How does the starting design sit on its target? The target is an allene oxide cyclase barrel-like domain-containing protein from Streptomyces, and the binder is a 64-residue minibinder. Every verdict on binding here comes from a computed interface score, and the structures are predicted too; nothing is measured.

Target sequence: MKASHALTLGALTLLPAMLIASPAQGDTDRDKDSVKQFTLTTTNSQGQFPNVTADLVGKNNKKVGFVTTNCVIVDSTPDETTTCYGSYVLKEGQLTWQNATRDPQTPYLIAITGGTGKYCEASGQIRVVRTESQPGGGLYELKVITGRKCSTS

Starting design: SFFRKKKFKIGDRTIYLRPILLIGYGLVYRIKYKGRRLFLKVEEDIDEETLKEKVKELLEEAEQ

Predicted complex (target, then binder):
Amino acid sequence: MKASHALTLGALTLLPAMLIASPAQGDTDRDKDSVKQFTLTTTNSQGQFPNVTADLVGKNNKKVGFVTTNCVIVDSTPDETTTCYGSYVLKEGQLTWQNATRDPQTPYLIAITGGTGKYCEASGQIRVVRTESQPGGGLYELKVITGRKCSTS
Amino acid sequence: SFFRKKKFKIGDRTIYLRPILLIGYGLVYRIKYKGRRLFLKVEEDIDEETLKEKVKELLEEAEQ
């Protein structure tokens, strides 16, 4: 039996480029899921400078946790600054925050430096709407940015 | 602005009040007096005459 034929190399070019066009939906979903904005009121302050706690009240005047605050004076001539830091301790996780105060006229923004649980990998800001030195307790507006990873892990 | 530095003339001294905000506590004025740090918690709407009197009392207590 004779062999059938000489085989010639076919130039078959594969074009998987169509499969590489990933949708940008992931970026849109991350932006939607990453921002939480809410307010917390403080009441029932305990302790004294530089270490204090207070209760946190959320919607419907319900206690939702507590805040701890610690301050350190940075002794620098001619003006001292104070660094304050602490945690919002909530049912679903914690949020850490920090600021330095030299001349706190405005703006009253405090950095969110991290979080746990529902607030994992948190960043964002705390806006001081009202302090505890005014009637009605402290009122704080939080803008919390978290990754979607928190909800799956 | 509810966070303001203040100063008072008390006797021959100028007393500087430097505000600190504590989340969960409120406004605290820090005062340097004779090499010491003194702290005064106040209501933010306190009038200046009342604040000055509280500062005077604080300084008098610090002398003892």

The binder's strands 2 and 3, and the short loop between them, do much of the touching. Leu22 packs on the target's Phe49, Val52 and Cys71, and Ile23 reaches Val67, Tyr88, Trp97, Ile110 and Tyr140. Nearby, the binder's Arg18, Arg30 and Arg37 form salt bridges with target acids Asp75, Asp79 and Glu80. Phe3, near the N-terminus, packs on Pro104 and Tyr108. Backbone hydrogen bonds reach Ser45, Thr69, Glu132 and Ser133.

Round 1: what do Phe3→Met, in the N-terminal loop, and Val28→Phe, on strand 3, do to the starting design, which is the first incumbent?

Result: Predicted binding is sharply reduced, and the incumbent stays. Phe3 packs on the target's Pro104 and Tyr108, whereas Met3 only grazes Pro104. Residue 28 rests on Phe49 before and after, but Ile23 loses Val67. The larger side chain at 28 may disturb its neighbors, though the two changes cannot be separated.

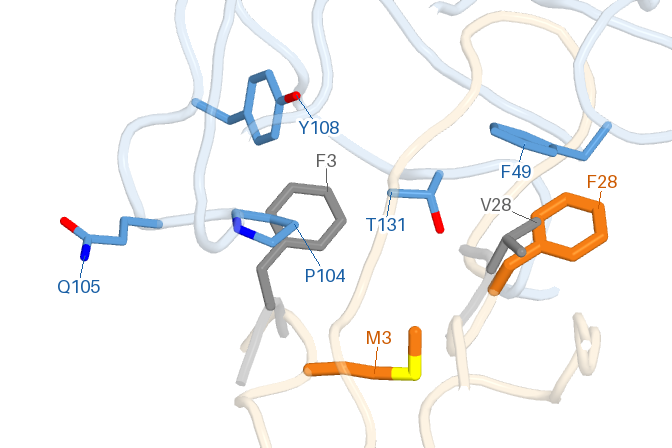
Close-up of Phe3→Met and Val28→Phe, with old side chains gray, new ones orange and target residues, including Phe49, Pro104 and Tyr108, blue. Throughout, dashed lines are the polar contacts of just the one model drawn; a bond that most other predictions lack is treated as absent in the text.

Round 2: how does the incumbent respond to Ser1→Gln and Phe3→His in the N-terminal loop, plus Ile20→Thr on strand 2?

Result: Predicted binding is essentially unchanged, so the incumbent stays. Thr20 keeps Ile20's contacts with the target's Phe49 and Thr82 and adds a hydrogen bond to Thr82. His3 lightly touches Asp103 and Pro104, losing Phe3's packing on Tyr108. Position 1 has no steady contact either way. New polar contacts may offset the lost packing.

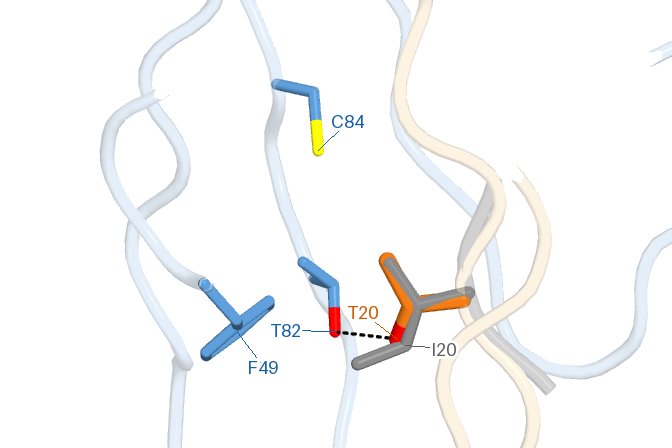
Close-up of Ile20→Thr beside the target's Phe49, Thr82 and Cys84.

Round 3: what follows from Tyr25→Lys on strand 3 and Arg37→Leu on strand 4?

Result: The pair is predicted to be severely damaging, and the incumbent stays. Tyr25 packs on the target's Gln48 and Val52; Arg37 packs on Ile73 and forms salt bridges with Asp75 and Glu80. The model finds no dependable placement for the variant. Uncharged Leu cannot make those salt bridges, a likely part of the loss, but Lys25's share is unknown.

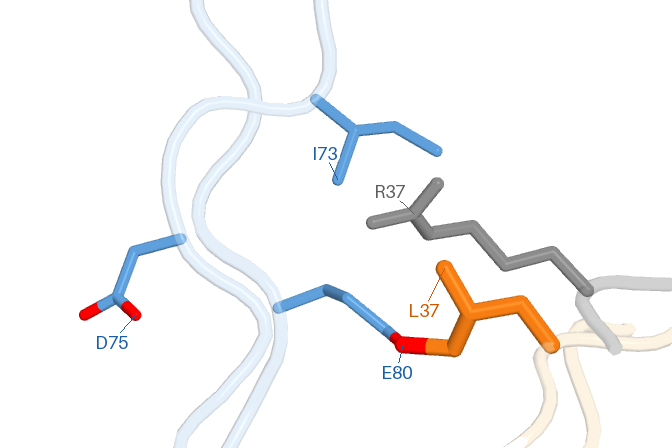
Close-up of Arg37→Leu beside the target's Ile73, Asp75 and Glu80.

Round 4: do Leu27→Phe and Lys32→Arg, both on strand 3, alter the outlook?

Result: Hardly; the changes are predicted to be tolerated, with no gain, and the incumbent stays. Residue 27 keeps its backbone hydrogen bond to the target's Ser133. Lys32 packs on Glu80, while Arg32 also forms salt bridges with Asp75 and Glu80. Val28 loses Phe49, which may cancel some benefit of the added charge pairing.

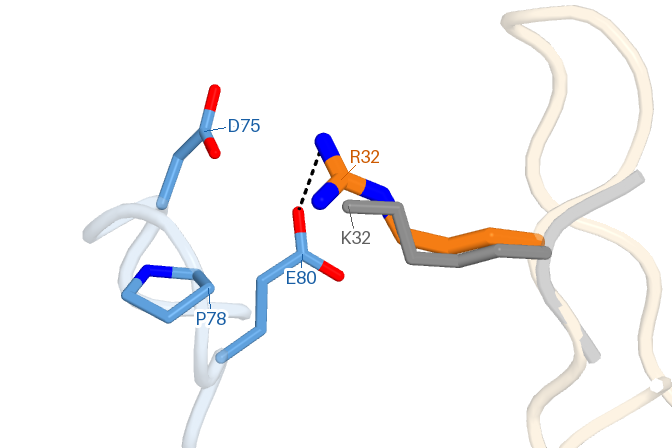
Close-up of Lys32→Arg beside the target's Asp75, Pro78 and Glu80.

Round 5: what do Leu22→Val on strand 2 and Arg30→Ser on strand 3 bring?

Result: By the model, this variant is more likely to bind, and it becomes the incumbent. Val22 keeps the target's Phe49, Thr69 and Cys71 but gives up Pro50 and Val52. Ser30 replaces Arg30's salt bridge to Glu80 with a hydrogen bond. Arg18 now packs on Glu80 and Ile20 on Ile73. The contacts do not settle why this helps, or which change is responsible.

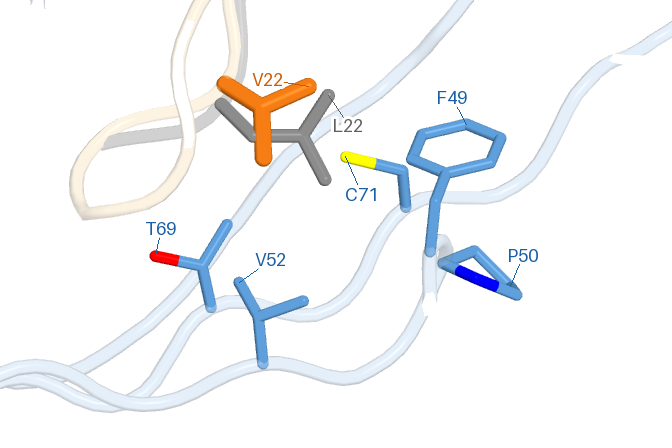
Close-up of Leu22→Val beside the target's Phe49, Pro50, Val52, Thr69 and Cys71.

Round 6: how do two swaps between positive residues fare, Lys5→Arg in the N-terminal loop and Lys41→Arg on strand 4?

Result: The pair is expected to enhance affinity and becomes the incumbent. Arg5 keeps Lys5's salt bridges with the target's Asp79 and Asp103. Lys41 has no steady contact, while Arg41 hydrogen-bonds to Ser45. Gly24 also gains a backbone hydrogen bond to Tyr140. The added polar contacts may help, but neither change is isolated.

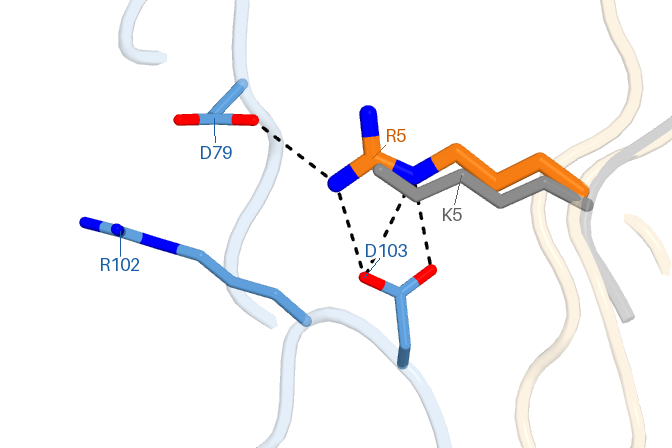
Close-up of Lys5→Arg beside the target's Asp79, Arg102 and Asp103.

Round 7: what is the effect of Leu21→Phe on strand 2 with Arg41→Gln on strand 4?

Result: Predicted binding is reduced, leaving the incumbent in place. Phe21 leaves the target's Pro104 and Tyr108, keeps Thr131, and gains Val128 and Tyr140. Gln41 lacks Arg41's hydrogen bond to Ser45. Backbone hydrogen bonds from Gly24 to Tyr140 and from Tyr25 to Glu132 also vanish. The bulkier ring may unsettle this region, but Gln41 may contribute.

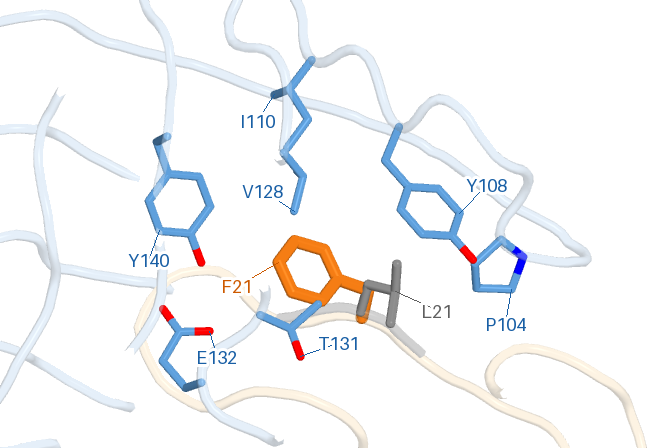
Close-up of Leu21→Phe beside the target's Pro104, Tyr108, Val128, Thr131 and Tyr140.

Round 8: can the incumbent take Arg5→Met in the N-terminal loop and Ile20→Phe on strand 2?

Result: The combination is expected to reduce affinity greatly, and the incumbent stays. Arg5's salt bridges with the target's Asp79 and Asp103 disappear; Met5 merely brushes Asp103. Phe20 keeps Phe49 and Thr82 and adds Ile73 and Thr101. Losing the positive charge is a plausible cause, although the larger Phe20 cannot be cleared.

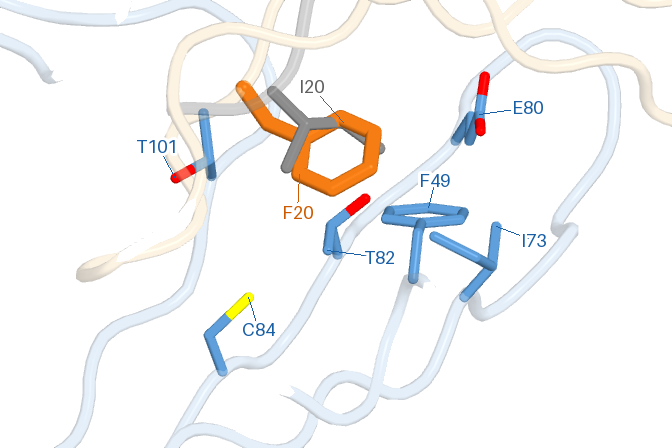
Close-up of Ile20→Phe beside the target's Phe49, Ile73, Thr82 and Thr101.

Round 9: what happens when strand 3 takes two aromatic residues side by side, Leu27→Tyr and Val28→Trp?

Result: The model makes this variant far less likely to bind, so the incumbent stays. Tyr27 adds packing on the target's Pro104 and Thr131 and keeps the backbone hydrogen bond to Ser133. Trp28 still packs on Phe49. Tyr25, however, loses Phe49, and Arg41 loses Ser45. The extra bulk may be hard to accommodate; which residue matters more is unclear.

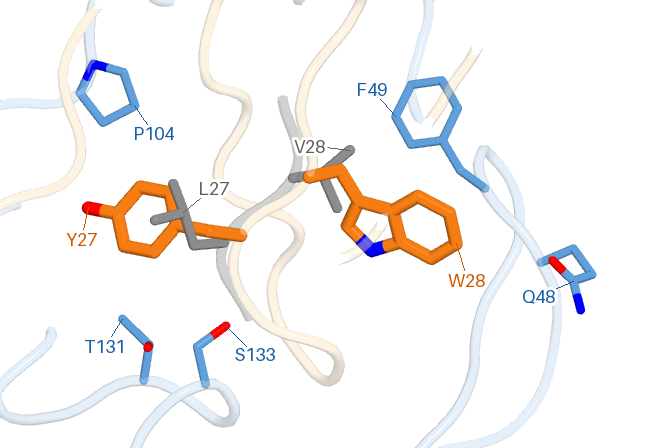
Close-up of Leu27→Tyr and Val28→Trp beside the target's Phe49, Pro104, Thr131 and Ser133.

Round 10: what do Ile23→Val, in the loop after strand 2, and Glu43→Pro and Glu44→Arg, in the loop after strand 4, do together?

Result: They are predicted to be advantageous, and the variant becomes the incumbent. Val23 keeps its backbone hydrogen bond to the target's Thr69 and its packing on Trp97 and Tyr140, but leaves Tyr88 and Ile110. Residue 43 grazes Ser133 throughout. Arg44 loses Glu44's bonds to Thr131 and Ser133, while Phe3 gains Gln105, Thr106 and Gln134. Removing negative charge near the target's Glu132 may help, but no single change earns the credit.

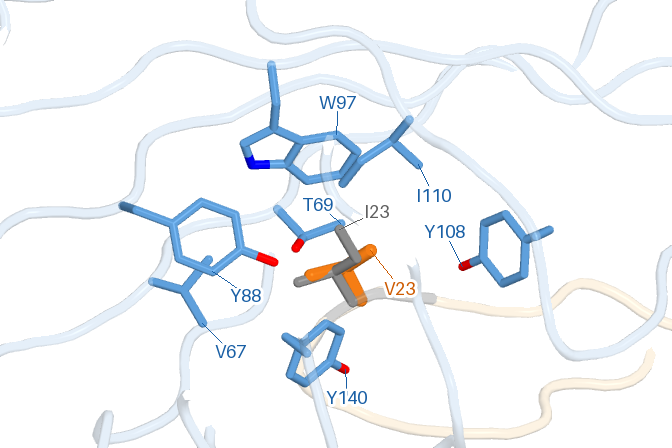
Close-up of Ile23→Val beside the target's Thr69, Tyr88, Trp97, Ile110 and Tyr140.

Round 11: how does the incumbent fare with Leu21→Phe on strand 2 and Val23→Ile in the adjoining loop?

Result: Affinity is expected to fall, and the incumbent stays. Phe21 swaps the target's Pro104, Gln105 and Tyr108 for Val128 and Tyr140. Ile23 recovers Tyr88 and Ile110, yet Phe3 loses Gln105 and Gln134. Two larger side chains may crowd this region, though their effects are not separated.

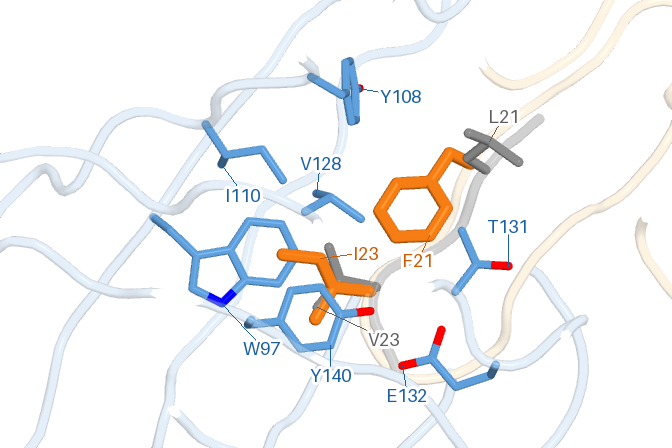
Close-up of Val23→Ile and Leu21→Phe beside the target's Trp97, Tyr108, Ile110, Val128 and Tyr140.

Round 12: what do Val23→Ile and Arg44→Glu, one in each of two loops, do?

Result: Predicted binding is reduced, and the incumbent stays. Ile23 again reaches the target's Tyr88 and Ile110, and Glu44 regains Ser133 and Gln134. Phe3 loses Gln105, Thr106 and Gln134. Both positions are back to their starting residues while Pro43 remains, so Pro43 alone does not appear to account for round 10's gain. More contacts at the changed positions do not mean a better prediction.

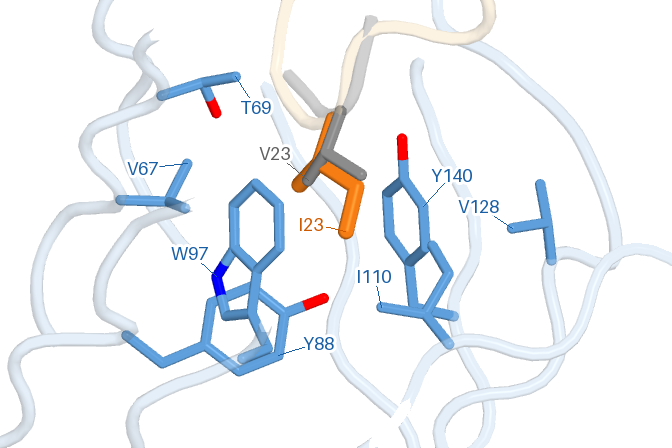
Close-up of Val23→Ile beside the target's Thr69, Tyr88, Trp97, Ile110 and Tyr140.

Round 13: what if polar residues come in, with Val23→Glu in the loop and Leu27→His on strand 3?

Result: This variant is less likely to bind, by the model, so the incumbent stays. Glu23 keeps the backbone hydrogen bond to the target's Thr69 and touches Trp97, Ile110 and Tyr140. His27 adds a hydrogen bond to Thr131. Phe3 loses Gln105 and Thr106. A charge among largely nonpolar side chains is a plausible cost, but His27 may share the blame.

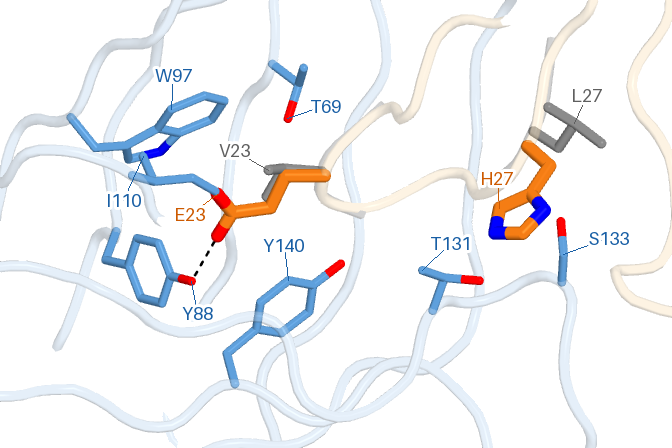
Close-up of Val23→Glu and Leu27→His beside the target's Thr69, Trp97, Ile110, Thr131 and Tyr140.

Round 14: do Arg5→Lys and Asp12→Asn, both in loops, make a difference?

Result: Very little; they are predicted to be tolerated, and the incumbent stays. Arg5 has a salt bridge with the target's Asp103, which Lys5 only skims. Residue 12 has no steady contact before or after. Lys5 still carries a positive charge near the acids, which may be why the swap costs little.

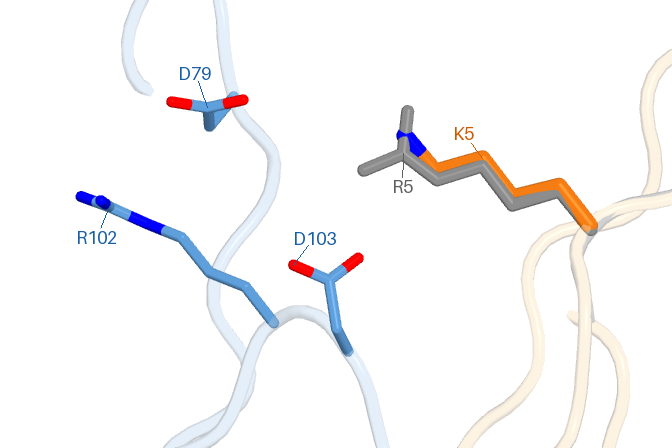
Close-up of Arg5→Lys beside the target's Asp79, Arg102 and Asp103.

Round 15: how do Tyr25→Gln and Leu27→Tyr, both on strand 3, turn out?

Result: The changes are predicted to be damaging, and the incumbent stays. Gln25 still packs on the target's Val52 and hydrogen-bonds to the backbone of Gly47, adding that of Phe49. Tyr27 gains packing on Thr131 and Ser133. Phe3 loses Pro104, Gln105 and Thr106. Losing Tyr25's aromatic ring may matter, but so may the bulk of Tyr27.

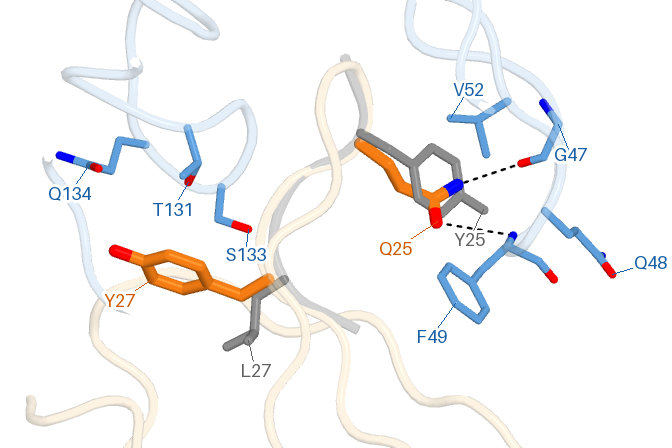
Close-up of Tyr25→Gln and Leu27→Tyr beside the target's Gly47, Phe49, Val52, Thr131 and Ser133.

Round 16: what do Arg18→Ile on strand 2 and Gly24→Ser in the following loop do?

Result: Predicted binding drops sharply, and the incumbent stays. Arg18 packs on the target's Glu80, and Gly24 makes backbone hydrogen bonds to Ser45, Glu132 and Tyr140. The variant has no reliable predicted placement. Ile18 removes a positive charge near an acid, and Ser24 adds a side chain where Gly has none; either could contribute.

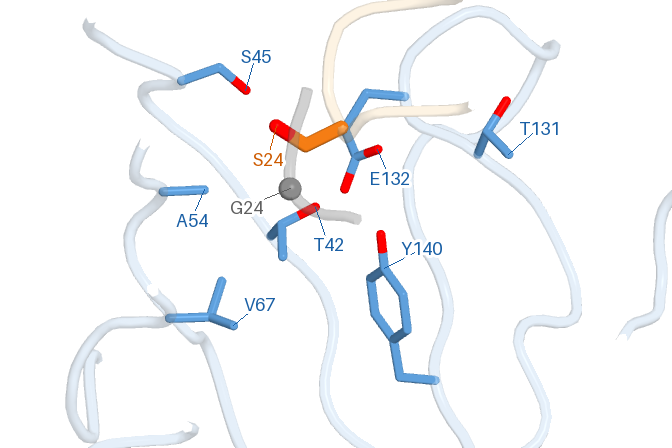
Close-up of Gly24→Ser, with the variant laid onto the earlier design's pose, beside the target's Ser45, Glu132 and Tyr140.

Round 17: what comes of Phe3→Leu near the N-terminus, Val22→Leu on strand 2 and Pro43→Lys in the loop after strand 4?

Result: Predicted binding is about level, so the incumbent stays. Leu3 keeps the target's Pro104 but loses Gln105, Thr106 and Gln134. Leu22 adds Val52 and Cys71 to Phe49 and Thr69. Lys43 still only skims Ser133. All three replacements seem acceptable together, perhaps because positions 3 and 22 stay nonpolar.

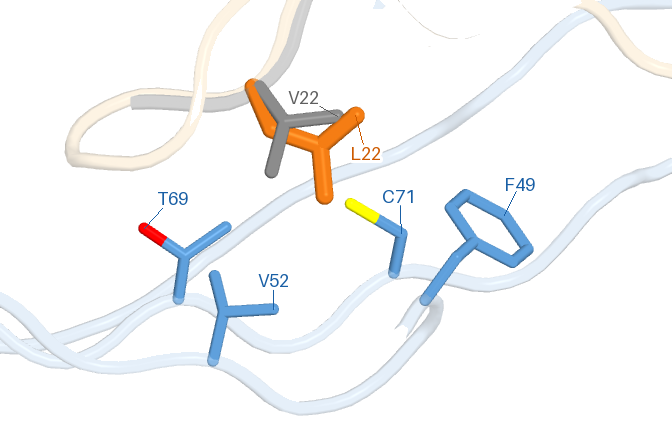
Close-up of Val22→Leu beside the target's Phe49, Val52, Thr69 and Cys71.

Round 18: how does the incumbent respond to Arg37→Asn on strand 4 and Asp45→Phe in the loop beyond it?

Result: The pair is predicted to be highly damaging, and the incumbent stays. Arg37 packs on the target's Ile73 and forms salt bridges with Asp75 and Glu80; Asp45 packs on Pro135 and pairs through its backbone with Ser133. The variant cannot be placed with confidence. Uncharged Asn cannot replace Arg37's salt bridges, a likely factor, but the effect of Phe45 is not isolated.

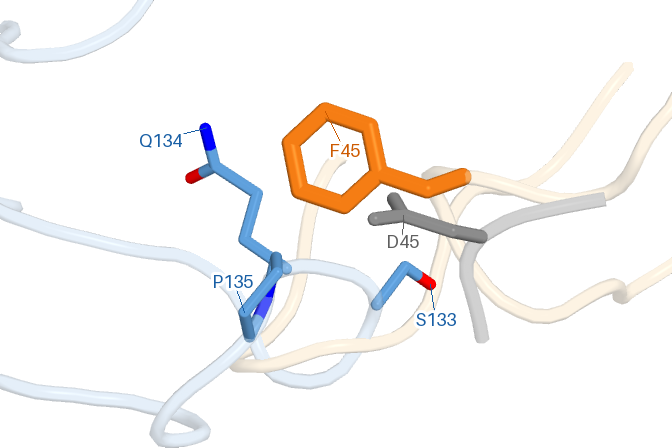
Close-up of Asp45→Phe, with the variant laid onto the earlier design's pose, beside the target's Ser133, Gln134 and Pro135.

Which design is best overall? It is the variant from round 10, with predicted binding far better than that of the starting design.

Final design: SFFRRKKFKIGDRTIYLRPILVVGYGLVYSIKYKGRRLFLRVPRDIDEETLKEKVKELLEEAEQ

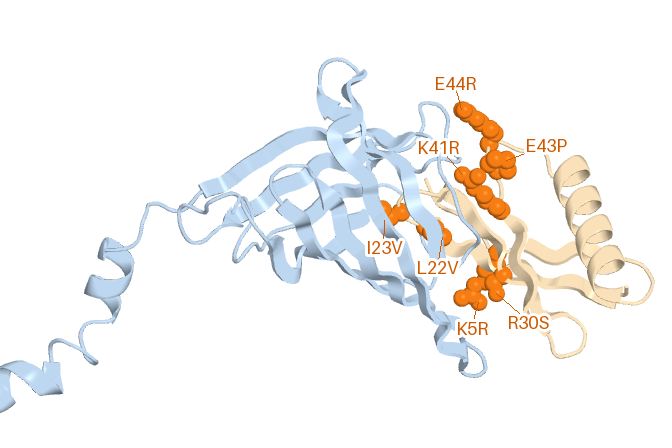
The whole final complex, with the target pale blue, the binder pale orange and the side chains that differ from the start shown as orange spheres.

What does this target want from a binder? The predictions favor positive charge facing its acids. Arg37, opposite Asp75 and Glu80, is the clearest case: both variants without it fall sharply, though each carries a second change. Position 5, near Asp79 and Asp103, accepts Arg or Lys, while the variant with Met fares badly. Arg18 is best kept, with the same caution about paired changes.

The nonpolar center favors modest side chains. Val or Leu serves at 22, and Ile or Thr at 20. Val23 appears in the best design, and variants with Ile or Glu there do worse, always alongside another change. Leu21 is preferable to Phe in both rounds that try it. Val28, against Phe49, is safer than Phe or Trp. Position 27 tolerates Phe in one pairing, but variants with Tyr or His decline.

Keeping Gly24 and Tyr25 is prudent, since both contribute backbone hydrogen bonds and every variant changing either does worse. Position 3 is more forgiving: His and Leu appear in neutral combinations. What to avoid, then, is removing positive charge near the acids, adding bulk along strands 2 and 3, or putting a charge at position 23. Nor should contacts simply be counted, because several variants gain them and are still predicted to bind less well.